The target was the secretion system C-terminal sorting domain-containing protein of Flavipsychrobacter stenotrophus.

Target sequence (possibly a single domain): MNDVTIIPNPAHNIISVQVTNSNTNGTVELINTIGQLVGKQAISSGTTSMDISALPTGLYIAVVHVNGAMVVKKVQKL

Starting nanobody, numbered sequentially like the target: QVQLVETGGGLVQPGGSLRLSCTASGFTGEDYFATWYRQAPGKQRELVAVIISKQLSRNYTDSVRGRFTISRDNTKNMVYLQMNSLKPEDTAVYYCNVDVGDSWGQGTQVTVSS

Predicted complex (target, then binder):
Amino acid sequence: MNDVTIIPNPAHNIISVQVTNSNTNGTVELINTIGQLVGKQAISSGTTSMDISALPTGLYIAVVHVNGAMVVKKVQKL
Amino acid sequence: QVQLVETGGGLVQPGGSLRLSCTASGFTGEDYFATWYRQAPGKQRELVAVIISKQLSRNYTDSVRGRFTISRDNTKNMVYLQMNSLKPEDTAVYYCNVDVGDSWGQGTQVTVSS
């Protein structure tokens, strides 16, 4: 079971992607509301930080692939 | 209230294809993504496909990538899942959703068996 949490939300500059299980090929992609990929980073078990300070204020969709599963989350950038 | 109706499931042999449809009604706001989930007996519901913005970004779990295609026709409030090269492990009830909604439809049963 893969439990994925993204905090803080809303966020200013940094989001933390927290995964309670790990695998060898996890990723997080941030996608804006018109479907453009604006950030991508490998993730592992525990916490992975992602710098979003350069992104415009707005809503983003995080697509997380971990341990063969996919999770989608909304992220509000301040 | 948002109402979701899934159709298109059925019994199919391994290697076969099905096209699932989802009608979403009762909402008046904007939505940013649509999803298909599935739930096999005794398992948790899992996300298998997401489409973000009506036509530009699609993502899939590894187990269905290359075999399933999510699509959307906003003029008819429809979300689709084209399922090709079906395997017994794809047997599940399939559910759609729009954004991260609390409401679920009945789902549509897909059974892949020889």

All structures and effects on binding were predicted computationally, and none was measured.

## Step 1: Y32T, L56Y, D99G

In the starting binder, Tyr32 (CDR1) lay against target Thr33 and Leu59, Leu56 (CDR2) had no stable contact, and Asp99 (CDR3) formed a salt bridge with target Lys74. Predicted binding was reduced, and the starting design remained the baseline. Tyr56 reached target Gly35, but Thr32 only grazed the surface and Gly99 was disengaged. Shortening these side chains probably cost more than the new tyrosine supplied.

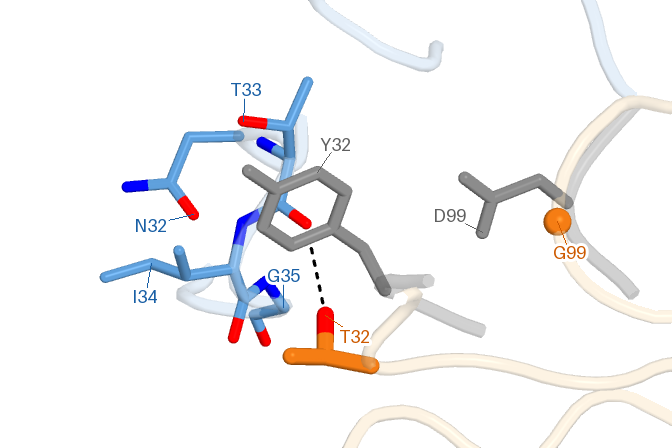
Y32T and D99G near target Asn32 to Gly35, with the old binder overlaid on the new pose (old side chains gray, new ones orange, target residues blue). Dashes in these pictures mark polar contacts in a single prediction; the text goes by what most predictions agree on, which may be fewer bonds.

## Step 2: I52S, S53V

In CDR2, Ile52 contacted target Ile31 and Ile61, and Ser53 touched target Ile34. The pair of edits was computed to be unfavorable. Ser52 merely brushed target Ile34 and Gly35, and Val53 found no lasting partner. A small polar residue at position 52 was probably poorly suited to the hydrophobic patch.

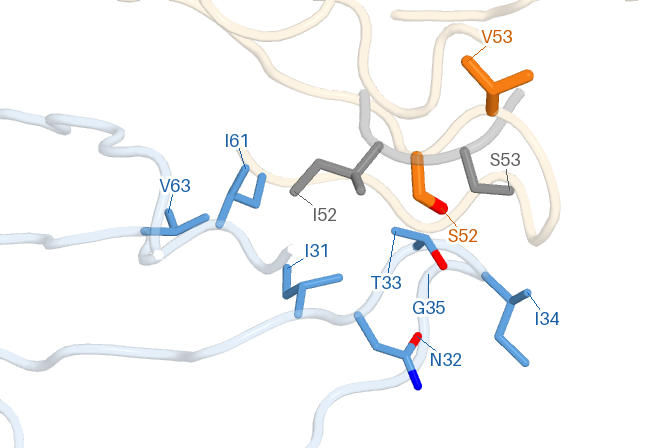
I52S and S53V beside target Ile31, Ile34, Gly35 and Ile61.

## Step 3: S57T, D99K

Binder Ser57 (CDR2) rested on target Gly35, while Asp99 paired with target Lys74. Replacing both reduced predicted binding. Thr57 hydrogen-bonded to the Gly35 backbone, but Lys99 made no stable contact and binder Phe33 lost touch with Lys74. Repulsion between the lysines may have outweighed the added bond.

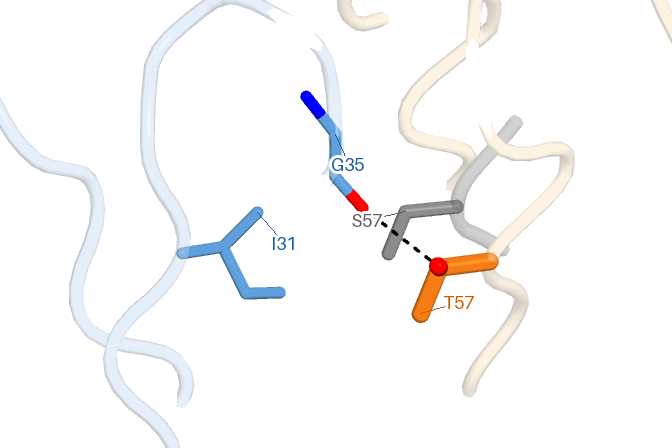
S57T with target Ile31 and Gly35.

## Step 4: F33E, T35L

Phe33 in CDR1 lay against target Ile61, Val72 and Lys74, whereas binder Thr35 only skimmed Val72. The edits were computed to be unfavorable. Glu33 retained Ile61 alone, Leu35 did not engage, and neighboring Tyr32 lost its packing. Exchanging an aromatic ring for a carboxylate likely left this largely nonpolar surface poorly covered.

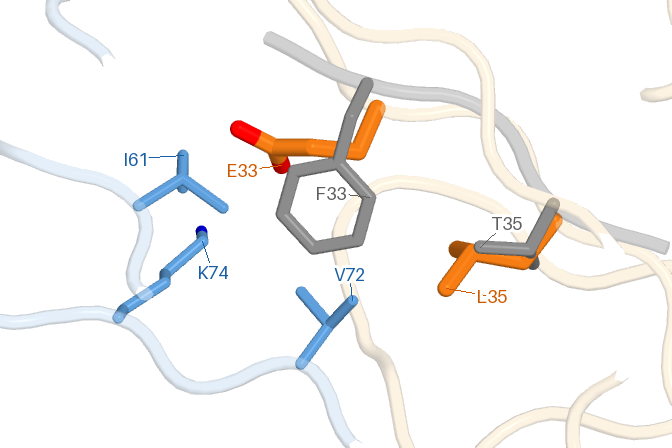
F33E and T35L facing target Ile61, Val72 and Lys74.

## Step 5: Q55S, V100L

Neither Gln55 (CDR2) nor Val100 (CDR3) touched the target consistently. Predicted binding was improved, and the edited design became the baseline. Leu100 packed along a target strand at Val72, Lys73 and Lys74, and binder Asp99 gained a backbone hydrogen bond to Lys74. Ser55 made only glancing contact, and Ile52 lost its close packing. The longer reach of leucine was the likeliest explanation, although the edits were not tested separately.

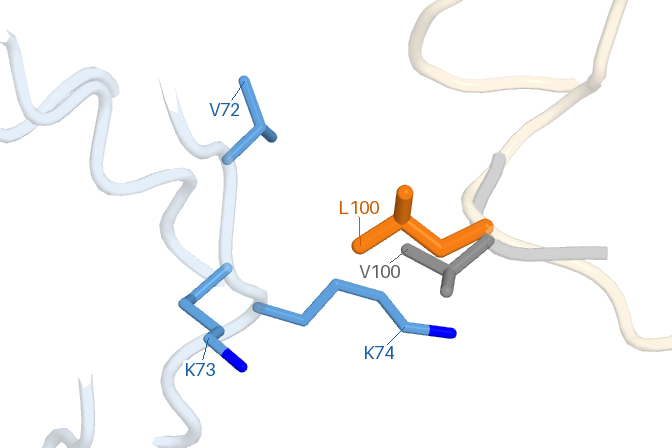
V100L alongside target Val72, Lys73 and Lys74.

## Step 6: Y32L, F33W

Binder Tyr32 covered target Thr33 and Leu59, and Phe33 covered target Ile61, Val72 and Lys74. With both replaced, predicted binding was reduced. Leu32 kept the partners of the tyrosine, but Trp33 no longer touched Val72. The larger indole may have fitted this site less well than a phenyl ring.

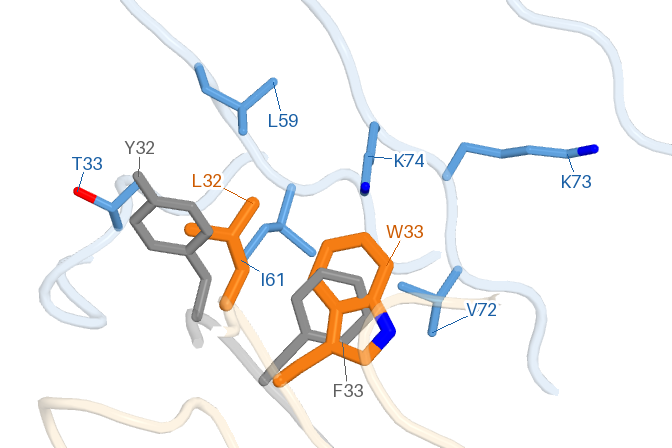
Y32L and F33W with target Thr33, Leu59, Ile61, Val72 and Lys74.

## Step 7: Y32W, L100I

This step altered binder Tyr32, on target Thr33 and Leu59, and Leu100, on target Val72 to Lys74. It was computed to be unfavorable. Trp32 spread onto target Asn32, Tyr60 and Ile61, and Ile100 kept the same strand contacts, yet binder Phe33 and Val50 both left Val72. The bulky ring or the β-branched isoleucine may have shifted neighboring residues.

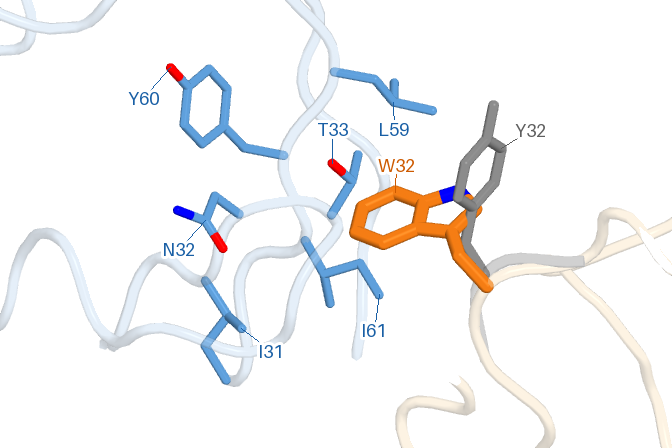
Y32W among target Asn32, Thr33, Leu59, Tyr60 and Ile61.

## Step 8: F33E, K54N, N59M

Binder Phe33 contacted target Ile61, Val72 and Lys74. In CDR2, Lys54 touched target Ile34, and Asn59 hydrogen-bonded to target His65 while resting against Met70. Predicted binding was greatly reduced. The complex could not be modelled reliably, so no new contacts could be assigned. As in step 4, a charge at position 33 was a plausible contributor.

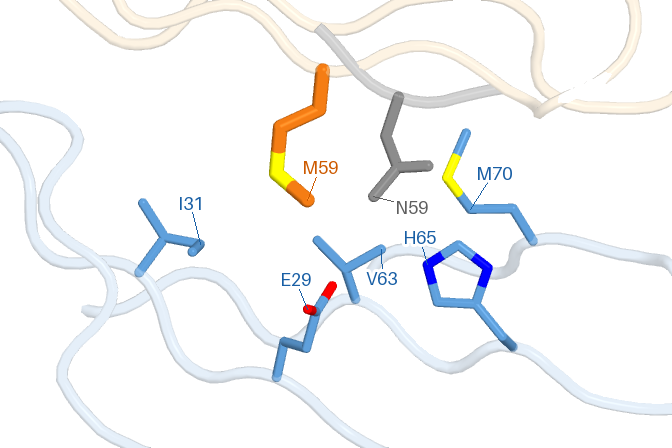
N59M near target Glu29, Val63, His65 and Met70.

## Step 9: Y32F, F33P, D99P

Binder Tyr32 and Phe33 together spanned target Thr33, Leu59, Ile61, Val72 and Lys74, and Asp99 made a backbone hydrogen bond to Lys74. The combination was computed to be strongly unfavorable. No dependable binding geometry emerged. Proline restricts the backbone and lacks an amide hydrogen, so it may have disturbed either loop, besides removing the ring at position 33.

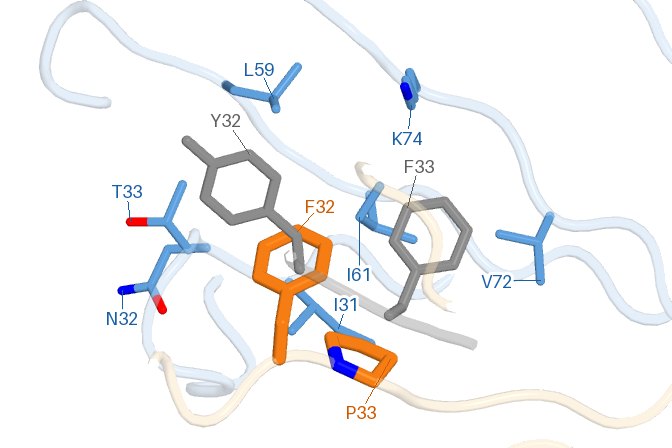
Y32F and F33P with target Thr33, Leu59, Ile61 and Val72.

## Step 10: Y32E, F33W

The CDR1 aromatics were edited again: Tyr32, on target Thr33 and Leu59, and Phe33, on target Ile61, Val72 and Lys74. A large reduction in predicted binding followed. Glu32 kept only Thr33, while Trp33 traded Val72 for Leu59. Because step 6 had paired the same tryptophan with leucine at a smaller cost, position 32 appeared to prefer a hydrophobic residue to an acidic one.

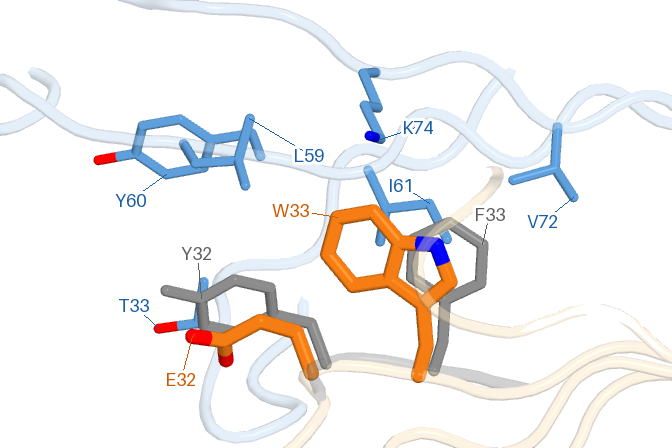
Y32E and F33W opposite target Thr33, Leu59, Ile61, Val72 and Lys74.

## Step 11: Y32I, I52F

Binder Tyr32 still touched target Thr33 and Leu59, but Ile52 now only grazed target Gly35 and Ile61. These edits were computed to be favorable and entered the baseline. Phe52 covered target Ile31, Gly35, Ile61 and Val63, and binder Ser55 gained a hydrogen bond to the Gly35 backbone. Ile32 retained just Thr33. Fuller coverage of the hydrophobic patch by the ring was a likely cause, though its effect was not isolated.

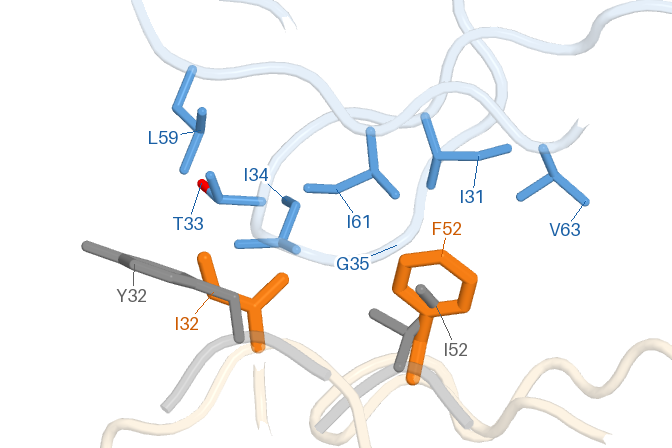
Y32I and I52F with target Ile31, Thr33, Gly35, Ile61 and Val63.

## Step 12: S55F, L100I

Binder Ser55 was hydrogen-bonded to the backbone of target Gly35, and Leu100 lay along target Val72 to Lys74. Predicted binding was sharply reduced. Phe55 contacted target Ile34 to Gln36 and made a main-chain bond with Ile34, Ile100 kept the strand contacts, and binder Phe52 lost target Val63. These changes did not readily explain so large an effect, although a ring at position 55 may have displaced CDR2.

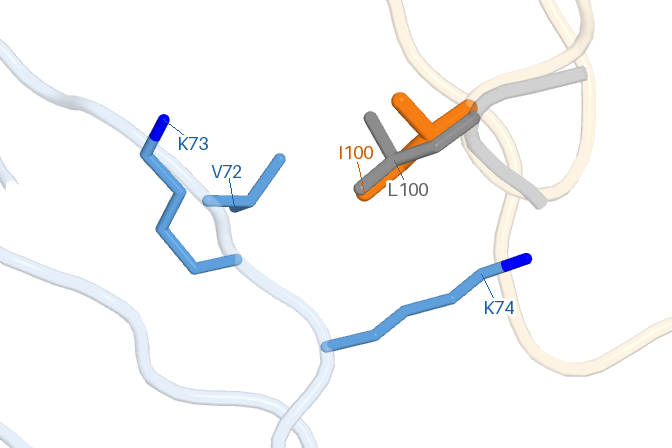
L100I against target Val72, Lys73 and Lys74.

## Step 13: A34V, L56G, S57R

Ala34 (CDR1) and Leu56 (CDR2) had no persistent target contact, and binder Ser57 lightly brushed target Gly35. The edits improved predicted binding, and all were carried forward. Arg57 formed a salt bridge with target Glu29 and lay across Ile31 and Leu37, while binder Asn59 gained a hydrogen bond to Glu29. Arginine plausibly suited an acid flanked by nonpolar residues. Val34 and Gly56 stayed off the target, but indirect effects on loop shape could not be excluded.

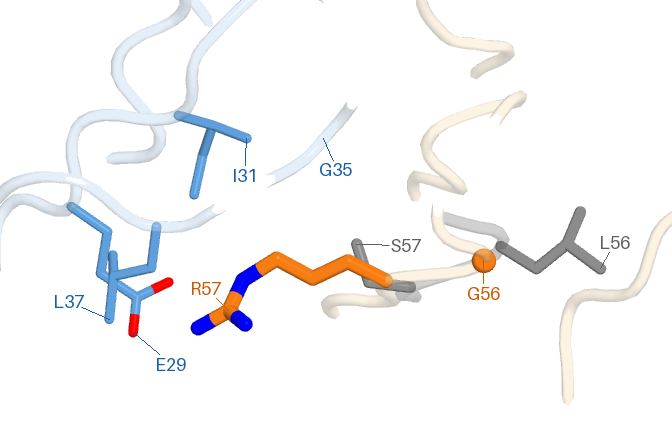
L56G and S57R near target Glu29, Ile31, Gly35 and Leu37.

## Step 14: I32Q, D99W

Binder Ile32 touched target Thr33, and Asp99 engaged target Lys74 through a backbone hydrogen bond. Their replacement was computed to be unfavorable. Trp99 kept that bond and reached target Thr33, Leu59 and Ile61, but Gln32 disengaged and binder Arg57 lost its salt bridge. The added packing apparently did not offset the losses in the other loops.

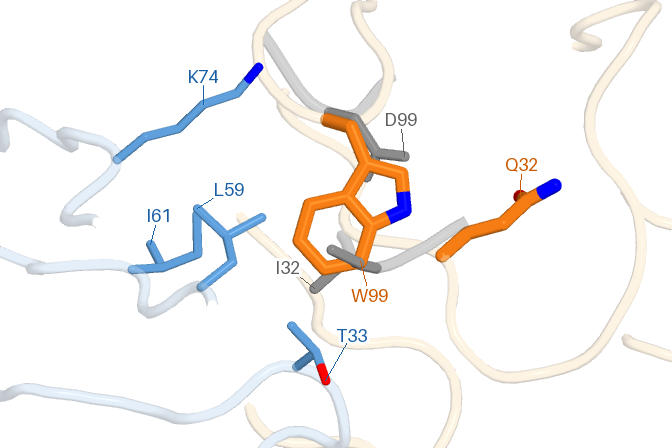
I32Q and D99W beside target Thr33, Leu59, Ile61 and Lys74.

## Step 15: I32L, F52M, L100W

In the baseline, Ile32 touched target Thr33, Phe52 covered the patch around target Ile31 and Val63, and Leu100 followed target Val72 to Lys74. Predicted binding was essentially unchanged, and the baseline was kept. Leu32 and Trp100 both reached target Ile61, and Trp100 hydrogen-bonded to the Val72 backbone. However, Met52 missed Val63 and binder Asp99 lost its backbone bond, so gains and losses may have cancelled.

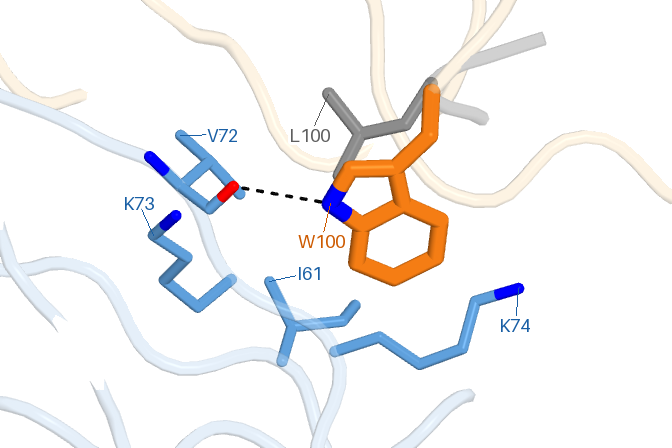
L100W with target Ile61 and Val72 to Lys74.

## Step 16: V50Y, D99E

Val50 in CDR2 rested on target Met70, and binder Asp99 held its backbone bond to target Lys74. This pair reduced predicted binding. Glu99 preserved the bond, and Tyr50 extended to target Val63, but binder Phe52 lost Val63 and framework Leu47 lost target Val71. The tyrosine may have competed for space that its neighbors already used.

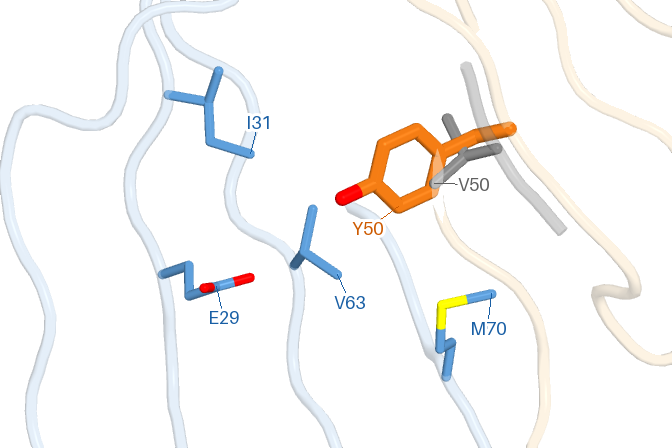
V50Y near target Glu29, Ile31, Val63 and Met70.

## Step 17: I32F, S55Y, R57E

Binder Ile32 contacted target Thr33, Ser55 bonded to target Gly35, and Arg57 paired with target Glu29. The edits were computed to be highly unfavorable. Phe32 added target Leu59, and Tyr55 lay over target Ile34 to Gln36 without the hydrogen bond. Glu57 scarcely reached the target. Charge reversal near Glu29 probably contributed, as may the bulk at position 55.

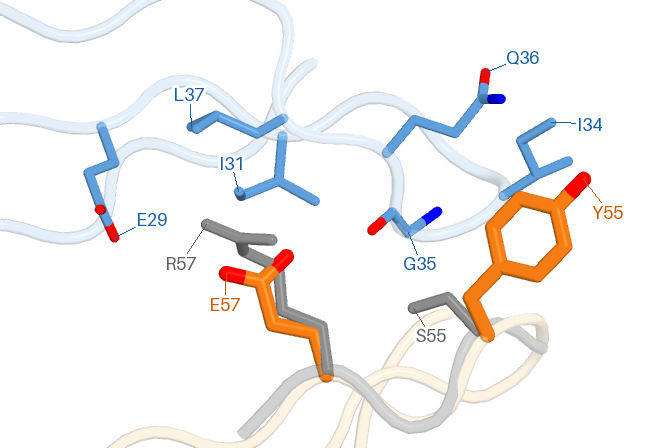
S55Y and R57E facing target Glu29, Ile31 and Ile34 to Leu37.

## Step 18: I32L, F52G, R57K

Besides binder Ile32, on target Thr33, this step replaced Phe52 and Arg57, which shared target Ile31 and engaged the hydrophobic patch and Glu29, respectively. Predicted binding was much reduced. Leu32 added target Leu59, but Gly52 lost contact and Lys57 formed no salt bridge. Removing the ring probably loosened CDR2 as a whole, since Lys54 lost its packing and Ser55 its hydrogen bond. Whether lysine alone could replace arginine remained unresolved.

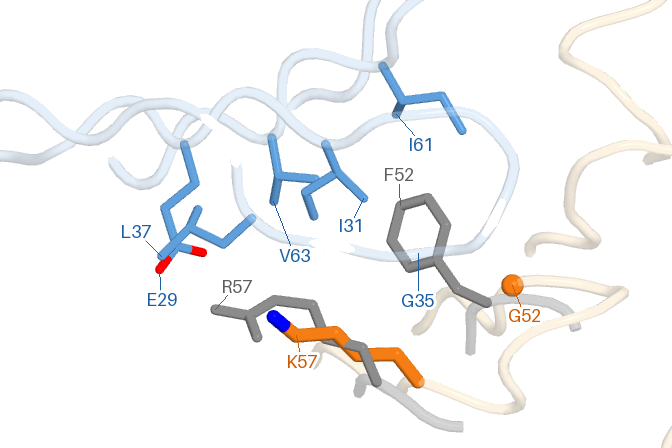
F52G and R57K with target Glu29, Ile31, Leu37, Ile61 and Val63.

## Step 19: E30P, K54R, R57Y

Glu30 in CDR1 had no stable partner, binder Lys54 touched target Ile34, and Arg57 bridged to target Glu29. The edits were computed to be roughly neutral and were not adopted. Pro30 remained off the target, and Arg54 kept Ile34. Tyr57 hydrogen-bonded to Glu29 and contacted target Ile31 and Val63, suggesting that a long side chain with a hydrogen-bond donor could stand in for arginine.

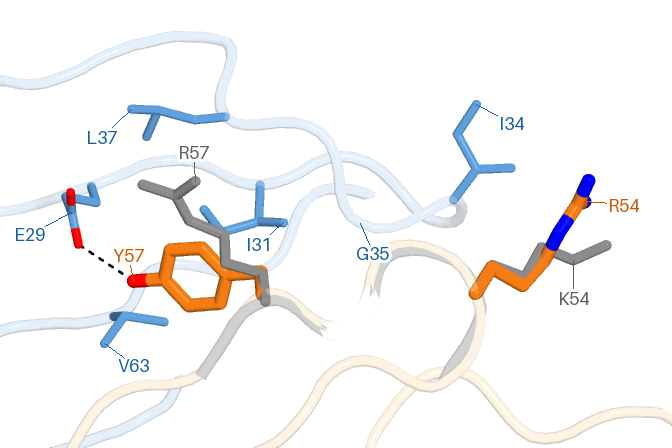
K54R and R57Y beside target Glu29, Ile31, Ile34 and Val63.

## Final design and target preferences

The best design was that of step 13, carrying Y32I, A34V, I52F, Q55S, L56G, S57R and V100L. Its predicted binding was greatly improved over the start, and its interface was modelled with confidence.

Final sequence: QVQLVETGGGLVQPGGSLRLSCTASGFTGEDIFVTWYRQAPGKQRELVAVIFSKSGRRNYTDSVRGRFTISRDNTKNMVYLQMNSLKPEDTAVYYCNVDLGDSWGQGTQVTVSS

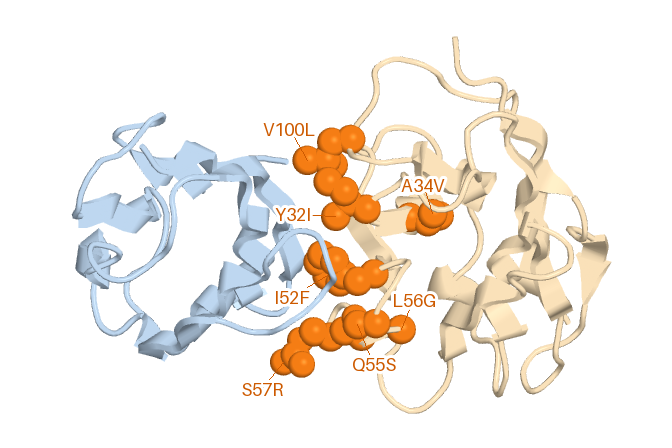
The final complex, with the target pale blue, the binder pale orange and side chains that differ from the start as orange spheres.

Because edits always came in groups, preferences at single positions were inferred. The predictions favored hydrophobic coverage of the target strands: binder Phe33 on target Ile61 and Val72, Phe52 on target Ile31, Ile61 and Val63, and Leu100 along target Val72 to Lys74. Binder Leu47 and Val50 extended this surface around target Met70, and Ile32 touched target Thr33. Leu32, Met52 and Trp100 were tolerated together in the binder.

Around this core, the predictions favored a small serine at binder position 55 for the target Gly35 backbone, and arginine or tyrosine at 57 for target Glu29. Binder Asn59 and Asp99 added hydrogen bonds, as did framework residues near target His65 and Gly68.

Designs predicted to bind less well included those with polar or acidic replacements at binder position 32, any tested replacement of Phe33 or Asp99, very small residues at 52, aromatics at 50 or 55, glutamate at 57, or isoleucine at 100. Larger side chains often added contacts without improving predicted binding, so the predictions favored filling open surface while preserving the core packing.